User: A glutamate on a strand of a bacterial DUF4440 domain-containing protein faces arginines from both chains of my antibody Fv. Numbering is sequential along each chain.

Target: MNGESMRFSEKWQTAFEARDRPAFCNLIDDDFEFIRHLSGTALGKEEIINIWTKDGPRPERRDYRIVYENDELLVSHQFIHFPNGSSESVLVVMLLKNGKLTRMETGATPMPS

Starting design: VH: QVQLQESGPGLVKPSETLSLTCTVSGFSVSDKSLHWVRQAPGKGLEWLGVIRYKGDTYYNTPFTSRLTISVDTSKNQFSLKLSSVTAADTAVYYCARQGSGVIDHWGQGTLVTVSS VL: EIVLTQSPDFQSVTPKEKVTITCRASQSILTALHWYQQKPDQSPKLLIKHATQLFSGIPSRFSGSGSGTDFTLTINSLEAEDAATYYCQQRFILHRTFGQGTKLEIK

Computed backbone of the complex, before any changes:
């Protein structure tokens, strides 16, 4: 029972909802890149963990679904609602290696309000 | 110990293809993102592009039609090809490795002169 | 494109002085700013990563500060071997850019 391993997506979801810095440090490769194609933003491990663990208002994720997951790849989609009132439809691709996230790329489509 | 060493011809004729190889040791080319950067004589550093561990590339905008970066895992090498060179491509060319999200190790650099 | 503007372009310095070099980004880059040292006829060397973090093996007289758009490299007690050109570099977007460089020469 306690010997079953969780999927990466389950570990990620738990860390994200808890704003769990130690969990992120364990799940993310040191050479990680976050790429947001809408803006061309490319962030590393430290920058993205700081953003995801920062106290206060943060973007709300709605209707999260896993499109595909194996040991190398996690593809998901969600709607993101930002504190400023804007929202996006976001396709997320995560590349995995040895149980660690090495790349996260987002394709975001701005939504009408 | 991490080391990178550039090699290739020091002289290339205009309109031809500049071809360089970087031989690395202390790590595998398949494990790290790998960069090429150049420096024209007396000028600053210019980033050319990167190849990531999955083999995908991203090139600086002015070079997207002329630049190819590739890896040879069996030789632990990666390479640069820059086609249709002009005198403006005369520079010292550096290969470099990314660690912890930043370029942390550089080769010694090799001067390539584009001249008739 | 994110433009990094360094100041000054050139500075003549005396050993044991405190030296500051600035780098200003054309937009906020959070802490995605790195500093490199290039001695004459040598390849660049990483000094400071992520705006403030001293790279392994770099002397503690070097420090970095700033976030957003304004960044500073400080050499607290300059040594003669610090005569070099210093570059800031951003990785906030896929298209990496370097500042134009700041050359320090010993007076």
């Amino acid at each position: 029972m306690n010997g079953e391993s969780m999927r990466f997506s389950e570990k990620w979801q738990t860390a994200f909802e808890a704003r769990d810095r130690p969990a992120f440090c364990n799940l993310i490769d040191d050479d990680f890149e976050f790429i947001r194609h809408l803006s061309g933003t490319a962030l590393g491990k430290e920058e993205i963990i700081n953003i995801w663990t920062k106290d206060g208002p943060r973007p709300e994720r709605r209707d999260y679904r896993i499109v595909y997951e194996n040991d190398e790849l996690l593809v998901s989609h969600q709607f993101i609602h930002f504190p400023n009132g804007s929202s996006e439809s976001v396709l997320v691709v995560m590349l995995l290696k040895n149980g660690k996230l090495t790349r996260m790329e987002t394709g975001a489509t701005p939504m009408p309000s | 110990q991490v080391q990178l060493q550039e090699s290739g011809p020091g002289l290339v004729k205009p309109s031809e293809t500049l071809s360089l190889t970087c031989t690395v040791s202390g790590f595998s080319v398949s494990d790290k993102s790998l960069h090429w950067v150049r420096q024209a004589p007396g000028k600053g550093l210019e980033w050319l592009g990167v190849i990531r561990y999955k083999g995908d590339t991203y090139y600086n905008t002015p070079f997207t039609s002329r630049l190819t970066i590739s890896v040879d895992t069996s030789k632990n090498q990666f390479s640069l090809k820059l086609s249709s060179v002009t005198a403006a491509d005369t520079a010292v060319y550096y290969c470099a490795r990314q660690g912890s999200g930043v370029i942390d190790h550089w080769g010694q650099g090799t001067l390539v002169t584009v001249s008739s | 494109e994110i433009v990094l503007t360094q100041s000054p372009d050139f500075q003549s310095v005396t050993p044991k002085e405190k030296v500051t070099i600035t780098c200003r980004a054309s937009q906020s880059i959070l802490t995605a700013l790195h500093w490199y040292q290039q001695k004459p006829d040598q390849s660049p060397k990483l000094l400071i990563k992520h705006a403030t973090q001293l790279f392994s093996g770099i002397p503690s007289r070097f420090s970095g500060s700033g976030s957003g758009t304004d960044f500073t490299l400080t050499i607290n007690s300059l040594e003669a071997e610090d005569a070099a050109t210093y570059y800031c570099q951003q990785r906030f977007i896929l298209h990496r850019t370097f500042g134009q460089g700041t050359k320090l020469e010993i007076k």

How do they meet?

Model: That is target Glu33, salt-bridged to heavy-chain Arg52 and light-chain Arg96. The heavy chain also reaches target Asp31, Lys97, Thr102 and Arg103, while the light chain covers target Ile35, Gly40 through Leu43, and the helical Glu46 and Glu47. All structures and outcomes here are computed predictions, with nothing measured experimentally.

User: What does heavy-chain Arg52Tyr + light-chain Phe92Tyr do?

Model: The modelled interface improves, and this design becomes the parent for subsequent swaps. In CDR-H2, Arg52 pairs with target Glu33 but crowds the positive target Arg103. Tyrosine packs against both and hydrogen-bonds to the glutamate, plausibly relieving repulsion. In CDR-L3, Tyr92 keeps phenylalanine's contacts with target Thr41, Ala42 and Leu43. Neither swap can be credited alone.

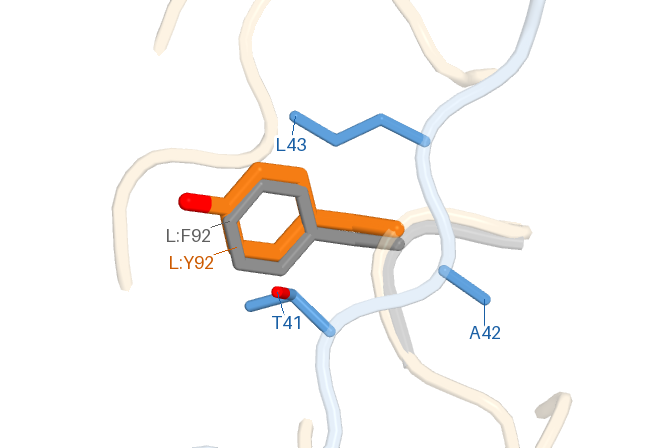
Light-chain Phe92Tyr is shown with the old side chain gray, the new one orange, and target Thr41, Ala42 and Leu43 blue. In every panel, a dashed line is a polar contact in that particular model; some don't hold up in repeat predictions, and the text doesn't count them.

User: And heavy-chain Ser30Gln?

Model: The modelled interface is essentially unchanged, so the parent stays. Either side chain at this CDR-H1 position only grazes target Lys97.

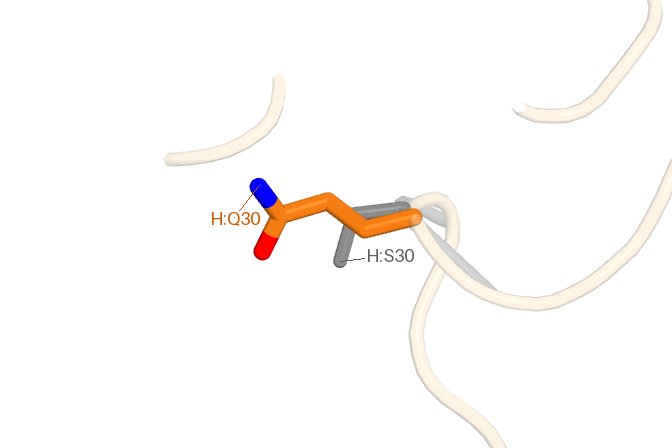
Heavy-chain Ser30Gln has no target residue close enough to draw.

User: What about heavy-chain Tyr53Thr?

Model: It leaves the modelled interface about level and is not kept. The CDR-H2 tyrosine packs against and hydrogen-bonds to target Thr102, whereas threonine makes no lasting contact. Those interactions seem dispensable, though new packing between light-chain Leu30 and target Ile51 may compensate.

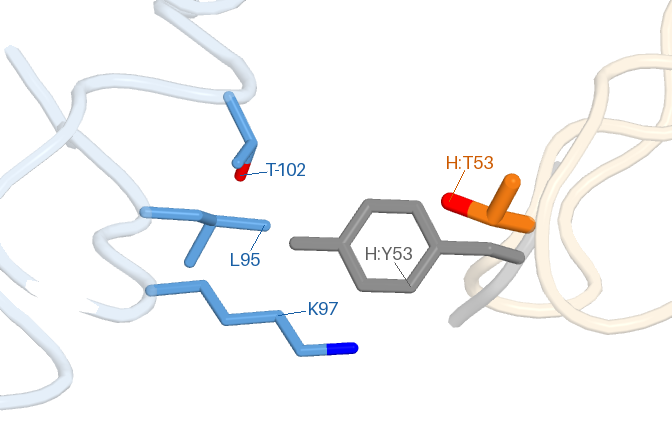
Heavy-chain Tyr53Thr appears with target Leu95, Lys97 and Thr102.

User: How does light-chain Tyr92Asn fare?

Model: The modelled interface deteriorates sharply, and the antibody can no longer be placed reliably. Tyrosine lies against target Thr41 and Leu43 while its backbone bonds to that of target Ala42. Small, polar asparagine probably lacks the surface to support that pairing.

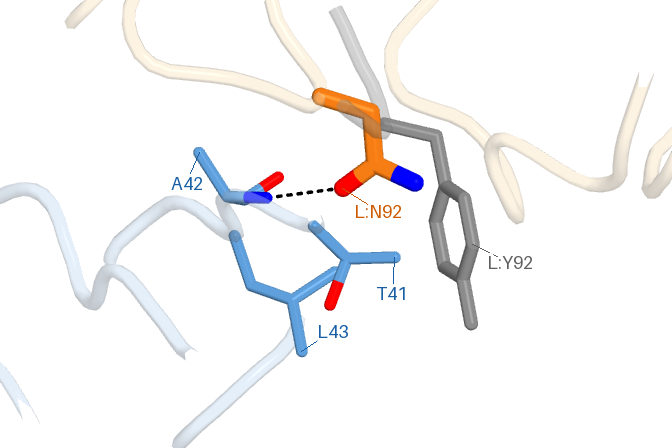
Light-chain Tyr92Asn appears with target Thr41, Ala42 and Leu43.

User: What happens with light-chain Leu94Ile?

Model: This swap improves the modelled interface and is carried forward. Both CDR-L3 residues touch target Ile35 and share a backbone hydrogen bond with target Gly40, but packing shifts from target Ala42 to Gly40. Branching nearer the backbone may fit this strand better.

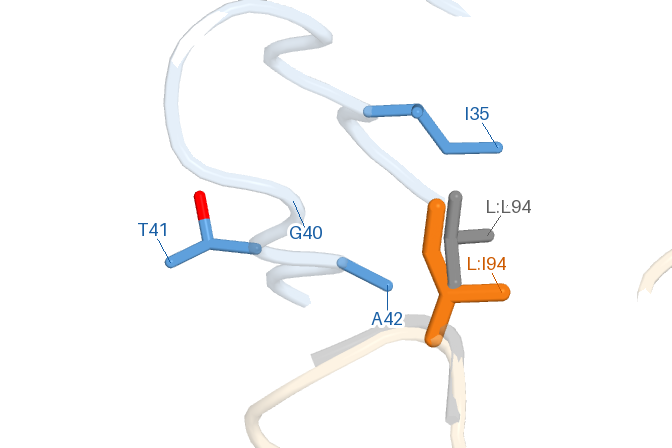
Light-chain Leu94Ile is drawn with target Ile35, Gly40 and Ala42.

User: And heavy-chain Tyr52Gln?

Model: The modelled interface deteriorates greatly, leaving no dependable pose. Glutamine can hydrogen-bond, but presumably cannot replace the ring's packing against target Glu33 and Arg103.

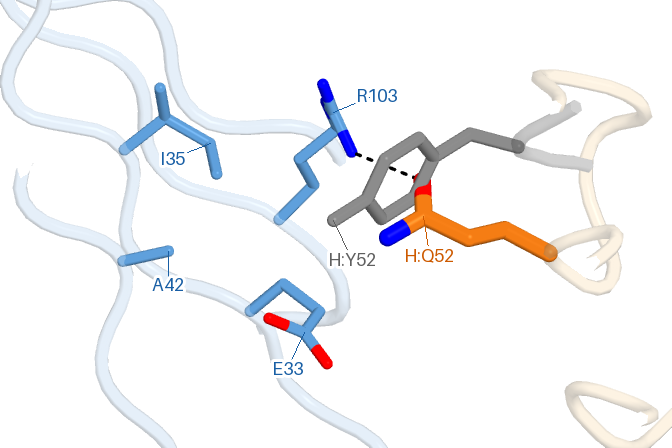
Heavy-chain Tyr52Gln appears with target Glu33, Ile35 and Arg103.

User: What does heavy-chain Lys54Pro do?

Model: It causes a large deterioration in the modelled interface. Lysine rests against target Leu95, while proline has no stable contact, and hydrogen bonds from heavy-chain Tyr53 to target Thr102 and heavy-chain Gly101 to target Asp31 disappear. Proline's restricted backbone may distort CDR-H2.

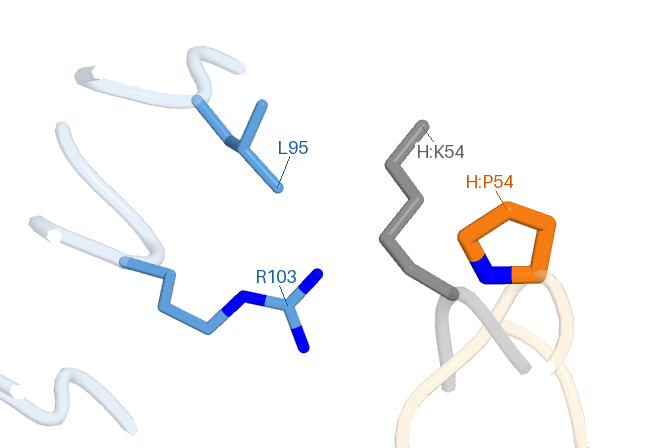
Heavy-chain Lys54Pro is drawn with target Leu95 and Arg103.

User: How about heavy-chain Tyr52Lys + Asp56Ser?

Model: Here the modelled interface deteriorates severely, and the docking becomes uncertain. The design removes both the ring against target Glu33 and the aspartate that salt-bridges target Arg103. Lysine may also repel that arginine, but this design cannot separate the effects.

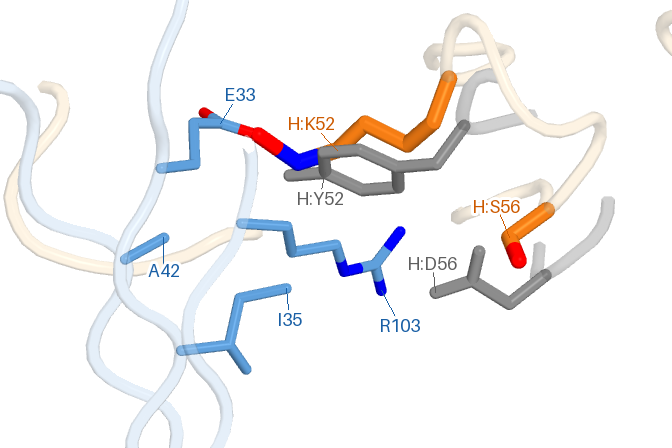
Heavy-chain Tyr52Lys + Asp56Ser appears with target Glu33 and Arg103.

User: And light-chain Leu30Phe?

Model: The modelled interface deteriorates. In the parent, this CDR-L1 leucine lies against target Glu47, whereas phenylalanine meets target Asn50, a helical turn away. The larger ring may not fit where leucine sits.

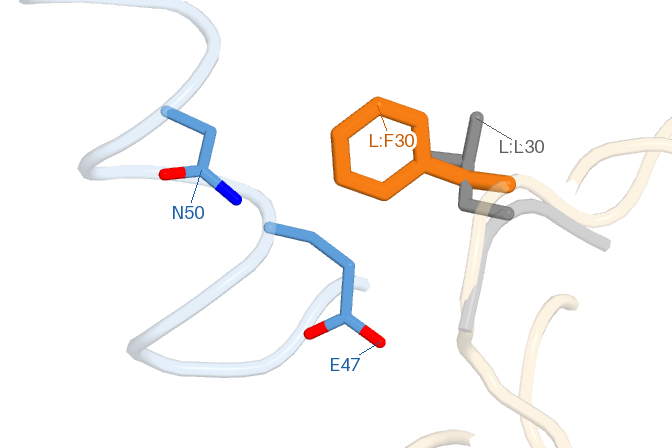
Light-chain Leu30Phe is drawn with target Glu47 and Asn50.

User: What comes of heavy-chain Asp56Ser + light-chain Ala32Thr?

Model: The modelled interface holds roughly steady, and the parent stays. Serine gives up the salt bridge to target Arg103, while threonine in CDR-L1 presses against target Glu47, which alanine only brushes. Either the effects cancel or both are small. If the bridge matters little, heavy-chain Tyr52Lys is the likelier cause of the earlier pair's decline.

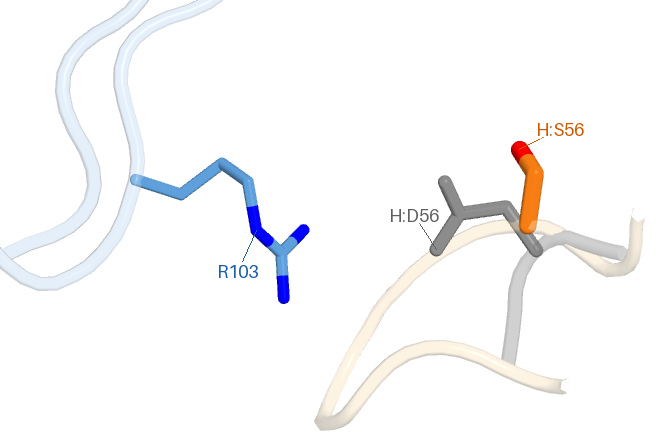
Heavy-chain Asp56Ser appears with target Arg103.

User: What about heavy-chain Tyr52Phe + light-chain Ile94Thr?

Model: Together they make the modelled interface deteriorate steeply. Phenylalanine retains packing with target Glu33 and Arg103 but loses the hydrogen bond to the glutamate. Threonine still touches target Ile35 and keeps the backbone bond to target Gly40, but stops packing against that glycine. Polar contacts elsewhere also rearrange. The missing tyrosine hydroxyl, threonine's smaller nonpolar surface, or both could be responsible.

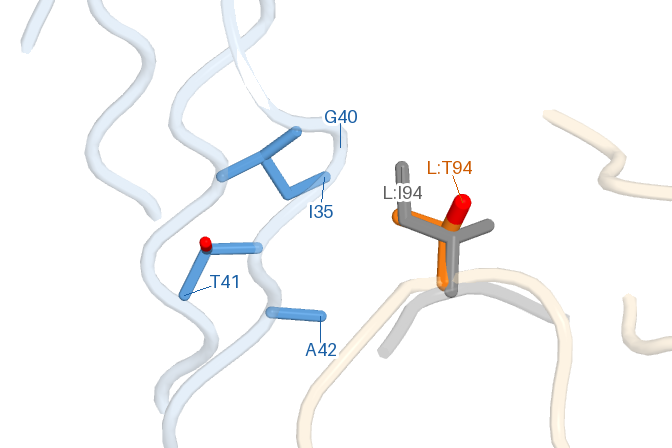
Light-chain Ile94Thr is drawn with target Ile35, Gly40 and Ala42.

User: And heavy-chain Tyr52Glu?

Model: The modelled interface deteriorates drastically, with no trustworthy placement. Besides removing the ring, the swap would put a negative charge where tyrosine donates a hydrogen bond to target Glu33, so repulsion is likely.

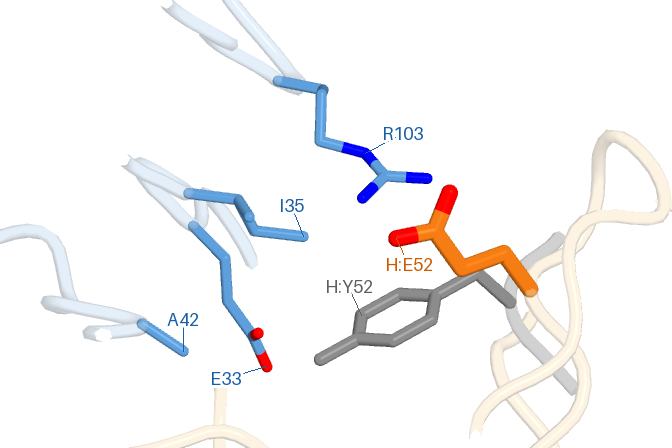
Heavy-chain Tyr52Glu is laid onto the parent's pose with target Glu33 and Arg103.

User: How does light-chain Leu30Asn fare?

Model: With asparagine, the modelled interface deteriorates. Leucine's packing against target Glu47 gives way to a glancing touch on target Ile51, and light-chain Tyr92 loses target Thr41, amid other gains and losses. Taken with the phenylalanine result, this suggests a preference for a medium-sized aliphatic side chain.

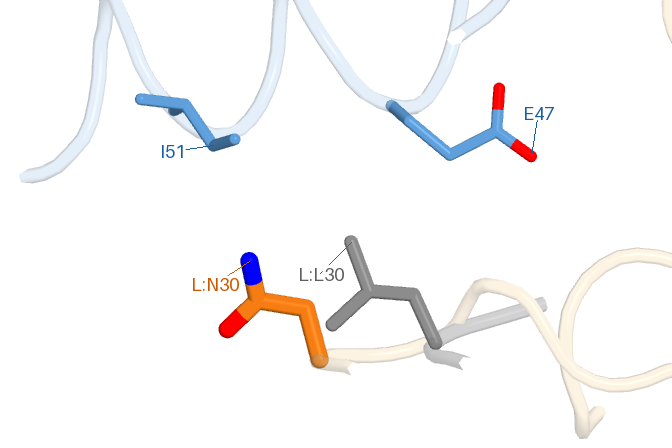
Light-chain Leu30Asn appears with target Glu47 and Ile51.

User: What does light-chain Arg91Glu + Tyr92Gln do?

Model: The modelled interface deteriorates heavily, and no convincing complex emerges. In the parent, the arginine salt-bridges target Glu47 and hydrogen-bonds to the backbone of target Ala42. Glutamate would face a like charge, while glutamine removes the neighbouring ring. Either loss might suffice.

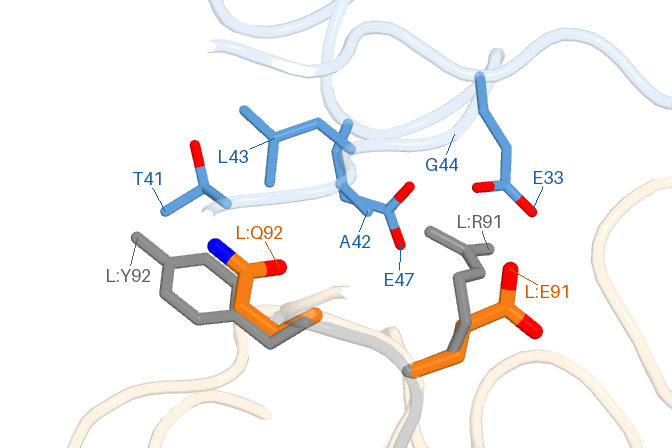
Light-chain Arg91Glu + Tyr92Gln is laid onto the parent's pose with target Glu33, Thr41, Ala42, Leu43 and Glu47.

User: And heavy-chain Asp56Glu + light-chain Tyr92Gln?

Model: Again the modelled interface deteriorates sharply, leaving the pose unresolved. Glutamate preserves the charge that pairs with target Arg103, so suspicion falls on losing the ring over target Thr41 and Leu43. That agrees with light-chain Tyr92Asn, though neither swap here is isolated.

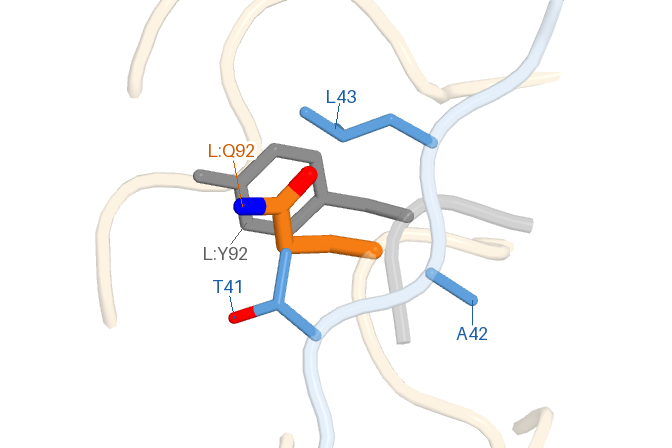
Light-chain Tyr92Gln is drawn with target Thr41, Ala42 and Leu43.

User: What happens with heavy-chain Tyr52Ala + light-chain Ile94Asn?

Model: A large deterioration of the modelled interface follows, without a reliable arrangement of the partners. Alanine cannot reproduce tyrosine's contacts with target Glu33, and asparagine offers a polar amide to the nonpolar target Ile35. Both may contribute.

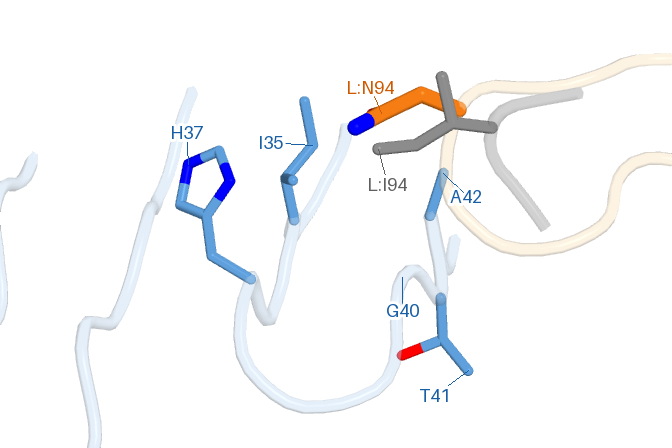
Light-chain Ile94Asn is laid onto the parent's pose with target Ile35, His37 and Gly40.

User: How about heavy-chain Tyr53Asp + light-chain Ile93Ser?

Model: The modelled interface improves, making this design the parent. Aspartate drops tyrosine's hydrogen bond to target Thr102 and only skims target Arg103. Serine exchanges packing against target Gly40 and Thr41 for faint contact with target Gly40 and Ala42. These direct contacts do not explain the gain, but rearrangement might. Heavy-chain Lys54 now packs against and hydrogen-bonds to target Thr102, and heavy-chain Lys32 pairs with target Asp31, although other contacts go, including the bridge from heavy-chain Asp31 to target Lys97. The credit belongs to the pair.

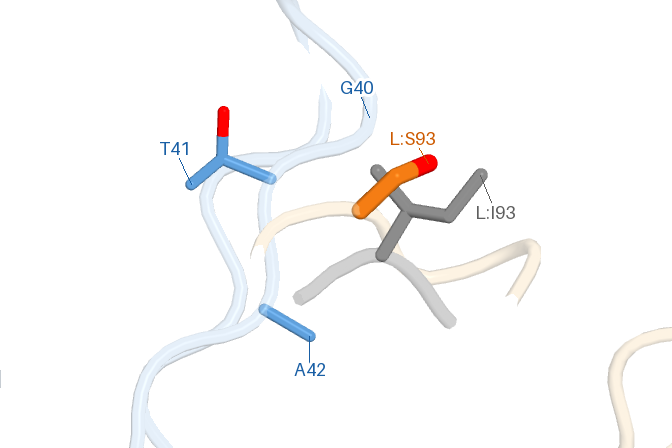
Light-chain Ile93Ser appears with target Gly40, Thr41 and Ala42.

User: Where does that leave the ranking?

Model: That design ranks highest, with a modelled interface far better than the starting one and a confidently predicted pose. It carries heavy-chain Arg52Tyr + Tyr53Asp and light-chain Phe92Tyr + Ile93Ser + Leu94Ile.

Its sequence is: VH: QVQLQESGPGLVKPSETLSLTCTVSGFSVSDKSLHWVRQAPGKGLEWLGVIYDKGDTYYNTPFTSRLTISVDTSKNQFSLKLSSVTAADTAVYYCARQGSGVIDHWGQGTLVTVSS VL: EIVLTQSPDFQSVTPKEKVTITCRASQSILTALHWYQQKPDQSPKLLIKHATQLFSGIPSRFSGSGSGTDFTLTINSLEAEDAATYYCQQRYSIHRTFGQGTKLEIK

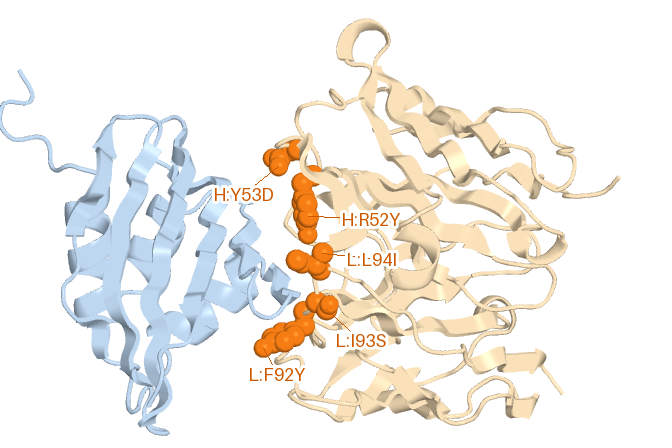
The whole complex shows the target in pale blue, the binder in pale orange, and side chains that differ from the start as orange spheres.

User: What does this target want from a binder?

Model: The predictions favor tyrosine at heavy-chain 52, offering both a ring and a hydroxyl to target Glu33. They also favor an aromatic residue at light-chain 92 over target Thr41 and Leu43, and isoleucine at light-chain 94 against target Ile35, with both backbones hydrogen-bonded to the target strand.

Around that core, they favor leucine at light-chain 30 against the target helix and lysine at heavy-chain 54 along target Leu95 and Thr102. Light-chain Arg91, which pairs with target Glu33 in the best design, appears to suit this acidic surface, though it is never varied alone. Heavy-chain 30, 53 and 56 and light-chain 93 look more tolerant, at least in the combinations tried.

The predictions argue against glutamine or glutamate at heavy-chain 52, amide side chains at light-chain 92, proline at heavy-chain 54, and phenylalanine or asparagine at light-chain 30. Paired swaps also cast doubt on other replacements for heavy-chain Tyr52, polar residues at light-chain 94 and an acid at light-chain 91.